The target is cold shock-like protein CspA: METGIVKWFNDAKGFGFIMPENGGKDLFAHFSEIVGDGHKALIENQRVSYVTAQGAKGPHATQIRAM

The starting antibody Fv, numbered sequentially along each chain, is: VH: EVKLVESGGDLVKPGGSLKLSCAASGFTFSSSRMSWVRQTPDKRLEWVATIKGSGSSTYYPDSVKGRFTISRDNAKNTLYLQIDSLKSEDTAIYFCARDEIYEMGWYWGQGTSVTVSS VL: DIVMTQSPATLSVTPGDRVSLSCRASQTVKIRLHWYQQKSHESPRLLIKFANELASGIPSRFSGSGSGSDFTLSINSVEPEDVGVYYCQNESGGTFTFGGGTKLEIK

This is the structural model for those sequences.
């Protein structure tokens, strides 16, 4: 379980990026990986927890939760 | 190179069961959300199941819920679809698909054909 | 559940024609509307993403427009290779909906 800060999130497209707090490459964040029901969106500068997974084009965040 | 190869399609009778397989290579299967989509003889596309990379969450449309079960074996890089209580309306080509998370679309396999007929 | 309705069901056209295909969602999908092309004996391929962005390798004669619930795919000069079926698609929280398709054929 890792933590990071939302760099930006485009609600219309449903994706954005998370800056890991421990450094490293920004993580792709898709709205479908946000835990919970209802409108799945992130807010710039929001602190989140997540699990890093490796995709075909690089790392991405899964199990994304607001903190 | 991403590759998805479906198998297990067959001619079956109504009320029967069938298990479809999809062999995956060229990407990290265990972190990829996978889906099954079917194409009926009239060329309509219908999504029928989705499973997250760990297998922890599954989703189905109401039309197949309770009869279809999606599963995965991450050690074998294989996706499955169990189809129970087969009906004539289940006749279709079944595609497995991987989310192209960065392209926001799907990569599709070639499909496997299921025919339900008495 | 979101219903995606495509019209017309079939378009018969002459090469060089300008055509438009309609996709209507039963509720707003913002711009999370993608278009796929399926040629005979092939799997669908991504054509347009997010209503109006061409996917990689797609010719510029294709374009998309719309937002919310009404969307259009346009081909400004149809070529014989464009024969196939065109589908719109939306994703909502792990579920997916396709339109019924529009068949494009050359007369």
């Amino acid at each position: 379980m890792e933590t990071g800060i939302v760099k930006w999130f485009n609600d219309a497209k449903g994706f954005g990026f998370i800056m890991p707090e421990n450094g490293g490459k920004d993580l792709f964040a898709h709205f479908s990986e946000i835990v919970g029901d209802g409108h799945k969106a992130l807010i710039e500068n929001q602190r989140v927890s997540y699990v890093t997974a490796q995709g075909a084009k690089g790392p991405h965040a899964t199990q994304i939760r607001a903190m | 190179e991403v590759k998805l190869v479906e198998s297990g399609g067959d001619l079956v009778k109504p009320g029967g069961s069938l298990k479809l397989s999809c062999a995956a290579s060229g990407f990290t299967f265990s972190s990829s959300r996978m889906s099954w989509v079917r194409q009926t003889p009239d060329k309509r596309l219908e999504w029928v199941a989705t499973i997250k990379g760990s297998g922890s969450s599954t989703y189905y449309p109401d039309s197949v819920k309770g009869r279809f079960t999606i599963s995965r074996d991450n050690a074998k890089n294989t996706l499955y679809l169990q189809i129970d209580s087969l009906k004539s309306e289940d006749t279709a080509i079944y595609f497995c698909a991987r989310d192209e998370i960065y392209e926001m679309g799907w990569y599709w396999g070639q499909g496997t054909s299921v025919t339900v007929s008495s | 559940d979101i219903v995606m309705t495509q019209s017309p069901a079939t378009l018969s056209v002459t090469p060089g024609d300008r055509v438009s295909l309609s996709c209507r969602a039963s509720q707003t999908v913002k711009i999370r509307l993608h278009w796929y092309q399926q040629k005979s004996h092939e799997s669908p391929r991504l054509l347009i993403k997010f209503a109006n962005e061409l996917a990689s390798g797609i010719p510029s004669r294709f374009s998309g427009s719309g937002s919310g619930s009404d969307f259009t795919l346009s081909i400004n000069s149809v070529e014989p290779e464009d024969v196939g079926v065109y589908y719109c698609q939306n994703e909502s929280g792990g579920t997916f909906t396709f339109g019924g398709g529009t068949k494009l054929e050359i007369k």

All structures and binding outcomes here are predictions, with no measured affinities behind them.

The first design makes the substitution VL K30Y and is predicted to be deleterious. An aromatic ring replaces a flexible positive side chain in CDR-L1, but neither version settles reliably on the target, so contacts cannot explain the result. The starting antibody remains the running best.

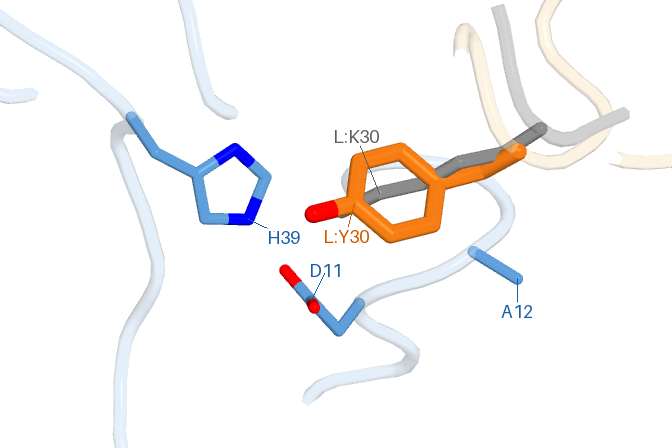
VL K30Y near target D11, A12 and H39, with the old side chain gray, the new one orange and target residues blue. Each close-up shows one of several predicted models, with close polar atoms joined by dashes; the description keeps to bonds found in a majority of the models.

Combining VH I101L and Y102E in CDR-H3 with VL R32I in CDR-L1 comes out behind in the prediction. The antibody becomes more negative, but its placement is still too uncertain to interpret.

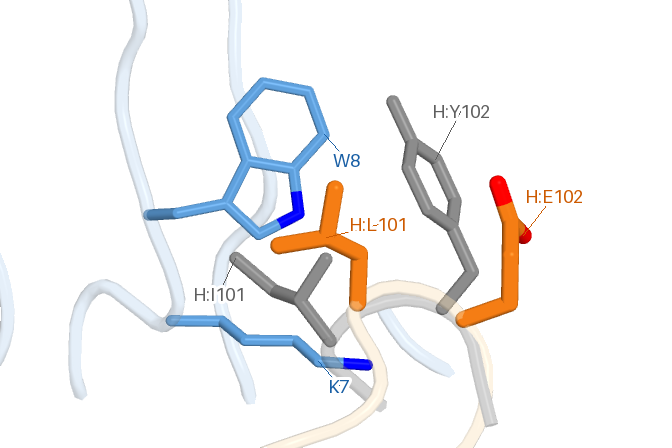
VH Y102E and I101L with target K7 and W8, the old binder overlaid on the new pose.

VH S31Y with VL K30Y and I31L is predicted to be beneficial, and a defined interface appears. VH Y31, in CDR-H1, rests against target Q54 and G55. VL Y30 meets target A12 and H39, while VL L31 contacts target A12 and K13 and forms a backbone-to-backbone hydrogen bond with A12. Tyrosine rings plausibly suit these loops because small residues leave flat surface exposed. VL K30Y did not help alone, and credit belongs to the set, which becomes the running best.

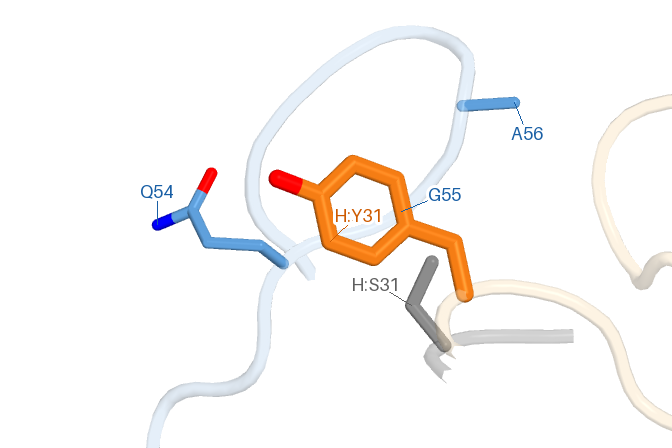
VH S31Y with target Q54, G55 and A56, the old binder overlaid on the new pose.

The prediction is neutral for VH Y31D, Y102E and M104E with VL E91Q. VH D31 retains the tyrosine's neighbors, but VH E102 gives up target G55 and hydrogen bonding to the backbone of G58 and P59. VH E104 loses methionine's contact with target F15, F28 and H30, an aromatic patch that offers a carboxylate little. New hydrogen bonds from VL Y30 to target H39 and VL R32 to the target A12 backbone may compensate. Nothing is carried forward.

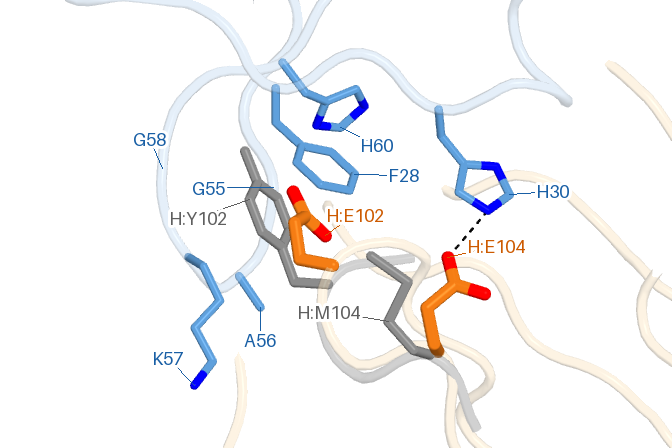
VH Y102E and M104E with target F28, H30, G55, A56, K57, G58 and H60.

With VH I101L and Y102E plus VL E91Q and G94N, the design comes out ahead in the prediction and becomes the running best. Contacts explain this poorly, since both VH positions lose neighbors: L101 keeps only target H30, and E102 keeps target F28 and K57. In CDR-L3, VL Q91 stays against target F31 and VL N94 brushes target S32 and K40. VL R32 gains a hydrogen bond to the target A12 backbone. Moving negative charge away from a phenylalanine and toward a lysine may help, although the preceding design did that too.

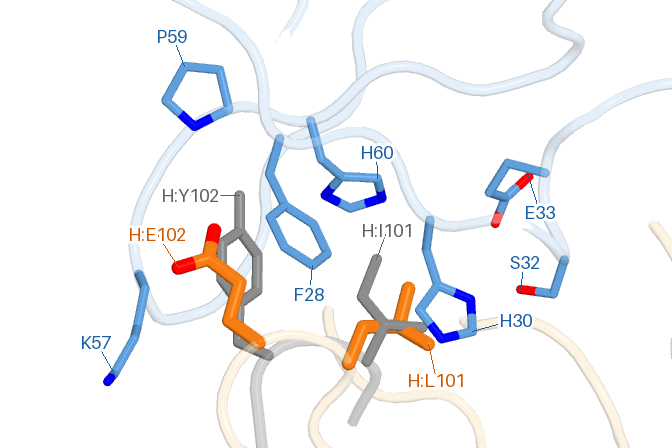
VH Y102E and I101L with target F28, H30, S32, E33, K57, P59 and H60.

VH Y31T and K52H with VL R32W and F50E are predicted to be strongly deleterious, and the pose becomes unreliable. The substitutions remove the salt bridges from VH K52 to target E33 and from VL R32 to target D11. They also put a charge where VL F50 lay against target K13 and F15. Any of these could contribute.

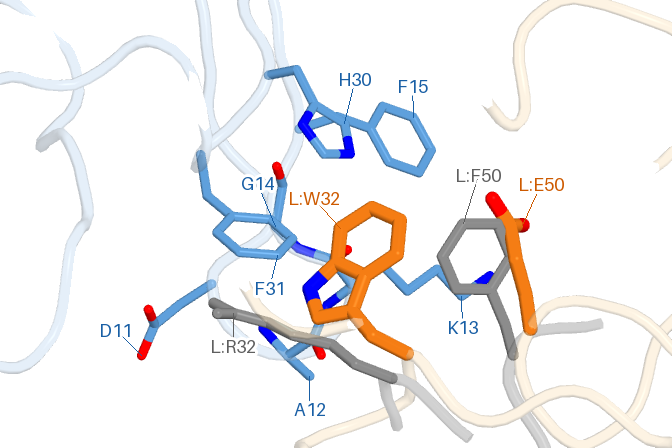
VL R32W and F50E, overlaid on the earlier pose, with target D11 through F15, H30 and F31.

On its own, VH E103D is neutral in the prediction. The shorter acid loses glutamate's packing against target K57 but keeps the salt bridge, suggesting that either length serves here. The running best retains glutamate.

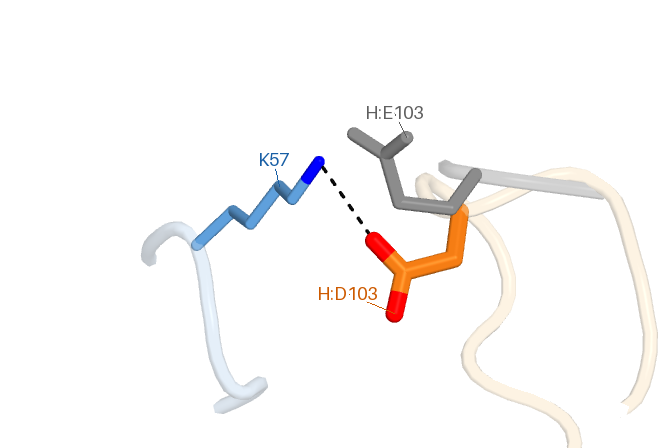
VH E103D beside target K57.

VH R33Y and E102H with VL F50A and G93A come out behind in the prediction. VH Y33 adds a hydrogen bond to target E33, and VH H102 keeps the same neighbors. However, VL A50 cannot reach target F15 as phenylalanine did, and VL Q91 leaves target F31. Lost coverage of these rings may outweigh the new polar contacts.

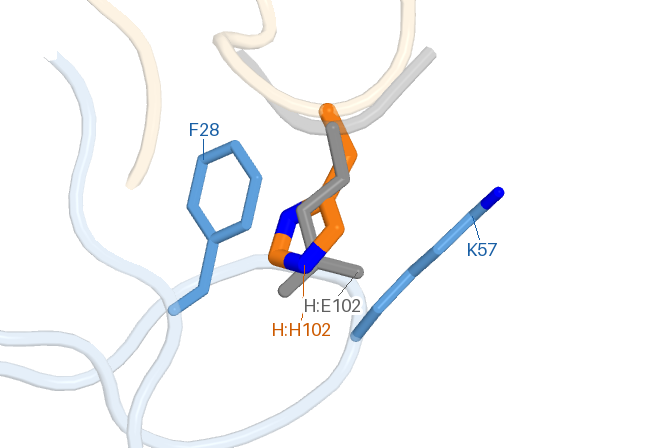
VH E102H beside target F28 and K57.

A predicted benefit follows from VH G55N and M104Q with VL R32I, which are carried forward. VL I32 gives up arginine's salt bridge to target D11 and its hydrogen bonds to that loop, yet still lies against target K13 and F31. A compact hydrocarbon plausibly suits the lysine's aliphatic stem and the ring. VH N55 and Q104 only graze target Q63 and F15, respectively, while VH K52 gains a hydrogen bond to the target S32 backbone. No single substitution can claim the gain.

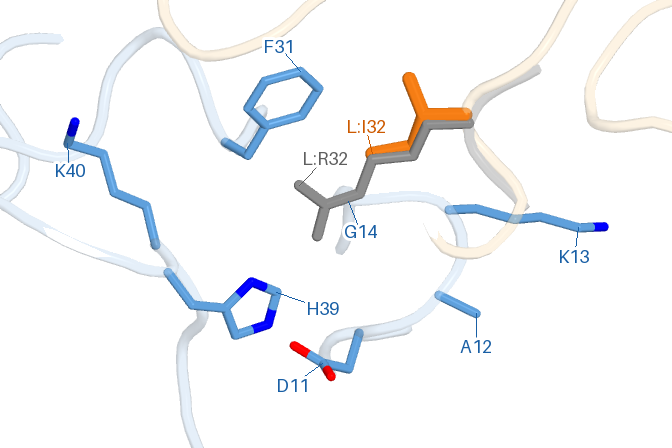
VL R32I with target D11 through G14, F31, H39 and K40.

The lone substitution VH S32F is predicted to be beneficial and joins the running best. Serine had no lasting contact, whereas phenylalanine reaches target A56. VH Y31 and E100 now contact A56 too, and E100 hydrogen-bonds to its backbone. The ring seems to fill a gap and help its neighbors engage this loop.

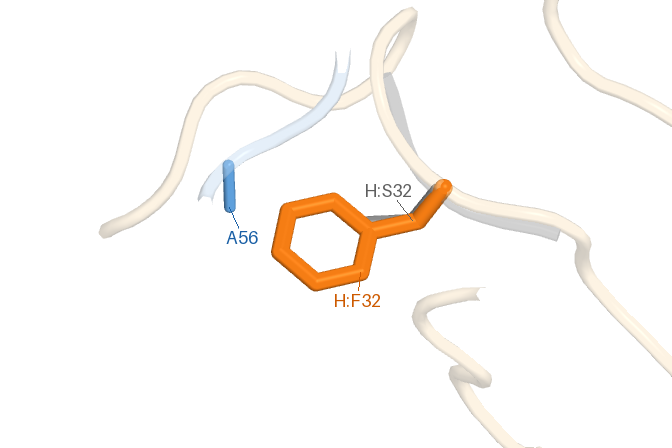
VH S32F beside target A56.

VH S54A with VL Y30T, G93R and N94A falls far behind in the prediction, leaving no dependable placement. The ring against target A12 and H39 is gone, as is the asparagine that by now hydrogen-bonds to the target S32 backbone. Arginine may also crowd the space near target F31 and S32.

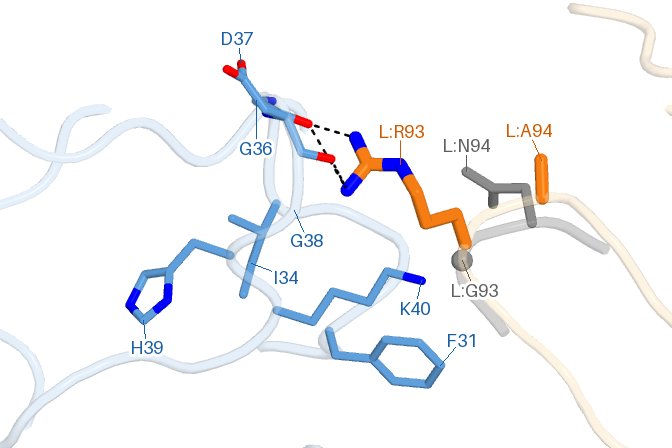
VL G93R and N94A with target F31, I34 and G36 through K40.

VH E103D and G105R with VL N52D are predicted to be deleterious. VH D103 forms a salt bridge with target K57, and VH R33 gains one with target E33, while the other substituted residues make no lasting contact. Meanwhile, VH Y31 slips off target G55 and A56, and VH E100 loses its hydrogen bond. The new ion pairs apparently do not repay a looser fit to that loop.

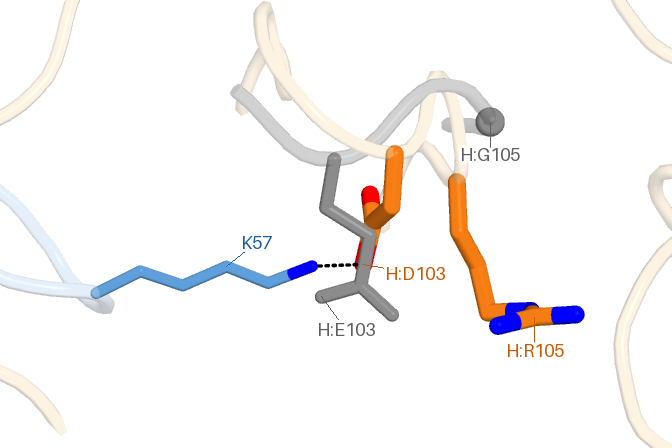
VH E103D and G105R with target K57.

For VH Y31Q, N55H and E100R with VL L31W, the prediction is strongly deleterious, and the docking becomes uncertain. Arginine cannot accept a hydrogen bond from the target A56 backbone as glutamate can, and it brings positive charge near target K57. Tryptophan may be too bulky for leucine's place against target A12 and K13.

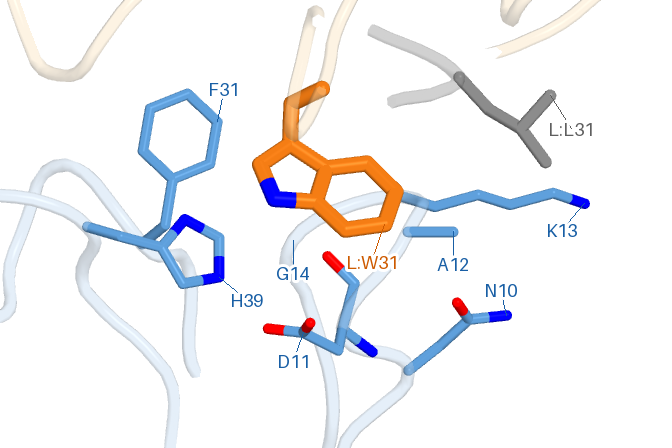
VL L31W, overlaid on the earlier pose, with target N10 through G14, F31 and H39.

VH Y31F and E102S with VL E53I and S92P come out far behind in the prediction, again without a trustworthy pose. VH F31 retains a ring, but VH S102 shortens a side chain that reached target F28 and K57, and VL I53 cannot form glutamate's salt bridge with target K13. Proline may also distort CDR-L3. These effects cannot be separated.

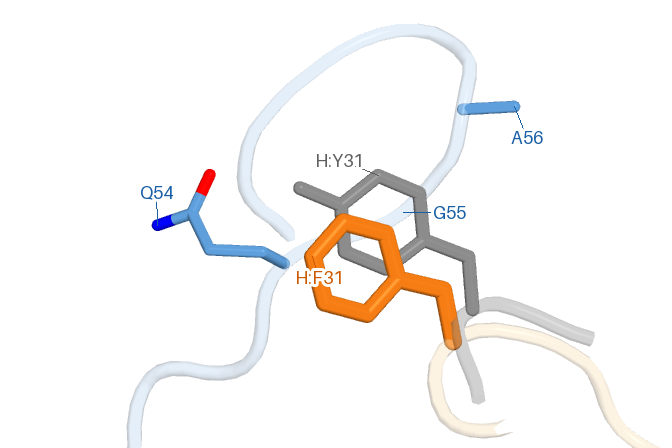
VH Y31F, overlaid on the earlier pose, with target Q54, G55 and A56.

Combining VH S56G and E103D with VL N52D is predicted to be strongly deleterious. VH D103 again pairs with target K57, and the other substituted positions have no lasting contact before or after. The losses lie elsewhere: VH E100 and VL N94 lose their hydrogen bonds to the target backbone, and VH L101 leaves target H60. Glycine might loosen CDR-H2, but the contacts do not establish a cause.

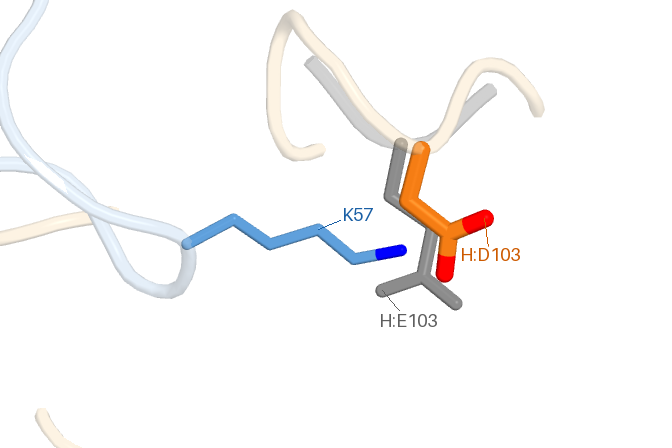
VH E103D beside target K57.

VH F32A, N55D and E103D with VL Y30K come out behind in the prediction. VL K30 trades target H39 for a salt bridge with target D11, and VH D103 pairs with target K57. VH A32 no longer reaches target A56, and VH E100 lets go of it too, consistent with the phenylalanine supporting both contacts.

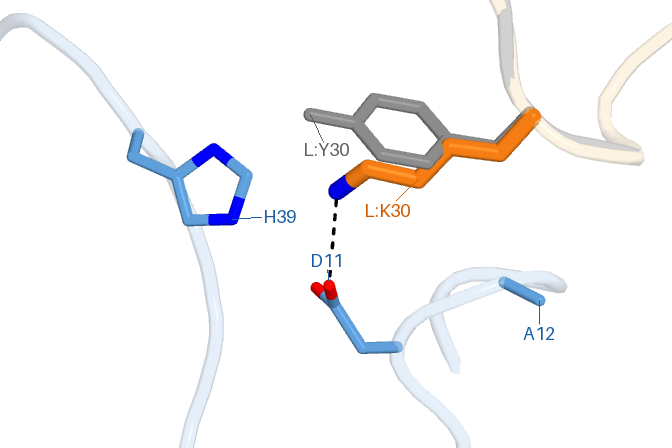
VL Y30K with target D11, A12 and H39.

The overall best is the design that introduced VH S32F. It also carries VH S31Y, G55N, I101L, Y102E and M104Q, and VL K30Y, I31L, R32I, E91Q and G94N. It has a confidently modelled interface and comes out far ahead of the start in the prediction.

Its sequence is: VH: EVKLVESGGDLVKPGGSLKLSCAASGFTFSYFRMSWVRQTPDKRLEWVATIKGSNSSTYYPDSVKGRFTISRDNAKNTLYLQIDSLKSEDTAIYFCARDELEEQGWYWGQGTSVTVSS VL: DIVMTQSPATLSVTPGDRVSLSCRASQTVYLILHWYQQKSHESPRLLIKFANELASGIPSRFSGSGSGSDFTLSINSVEPEDVGVYYCQNQSGNTFTFGGGTKLEIK

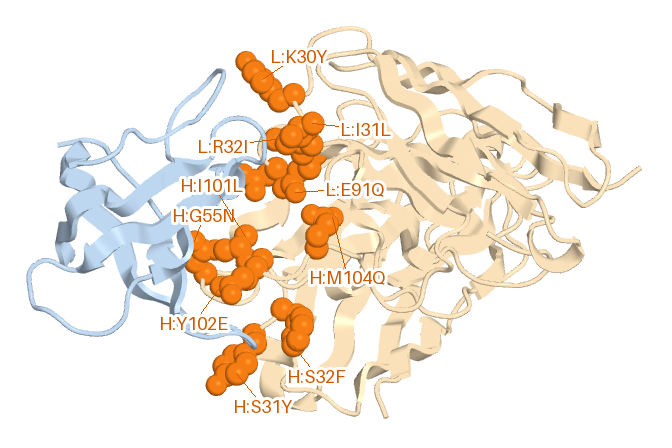
The final complex, with the target pale blue, the binder pale orange and side chains that differ from the start as orange spheres.

The predictions favor a binder that covers two target loops and the aromatic surface between them. Target Q54 through A56 suits rings at VH 31 and 32, with the clearest evidence for VH F32, and a hydrogen-bond acceptor at VH 100. Target A12, K13 and H39 are met by VL Y30 and L31, with an acid at VL 53 pairing with K13. Target F15, F28, H30 and F31 are covered by nonpolar VL F50, VL I32 and VH L101, alongside uncharged VL Q91. Acids at VH 102 and 103 sit beside target K57, while VH K52 and VL N94 supply polar contacts at target S32 and E33.

Most of these preferences come from grouped substitutions and remain inferences. The predictions argue against shrinking the rings at VH 32, VL 30 and VL 50, crowding VL 31, reversing the charge at VH 100, or gaining salt bridges at the cost of close packing and hydrogen bonds to the target backbone.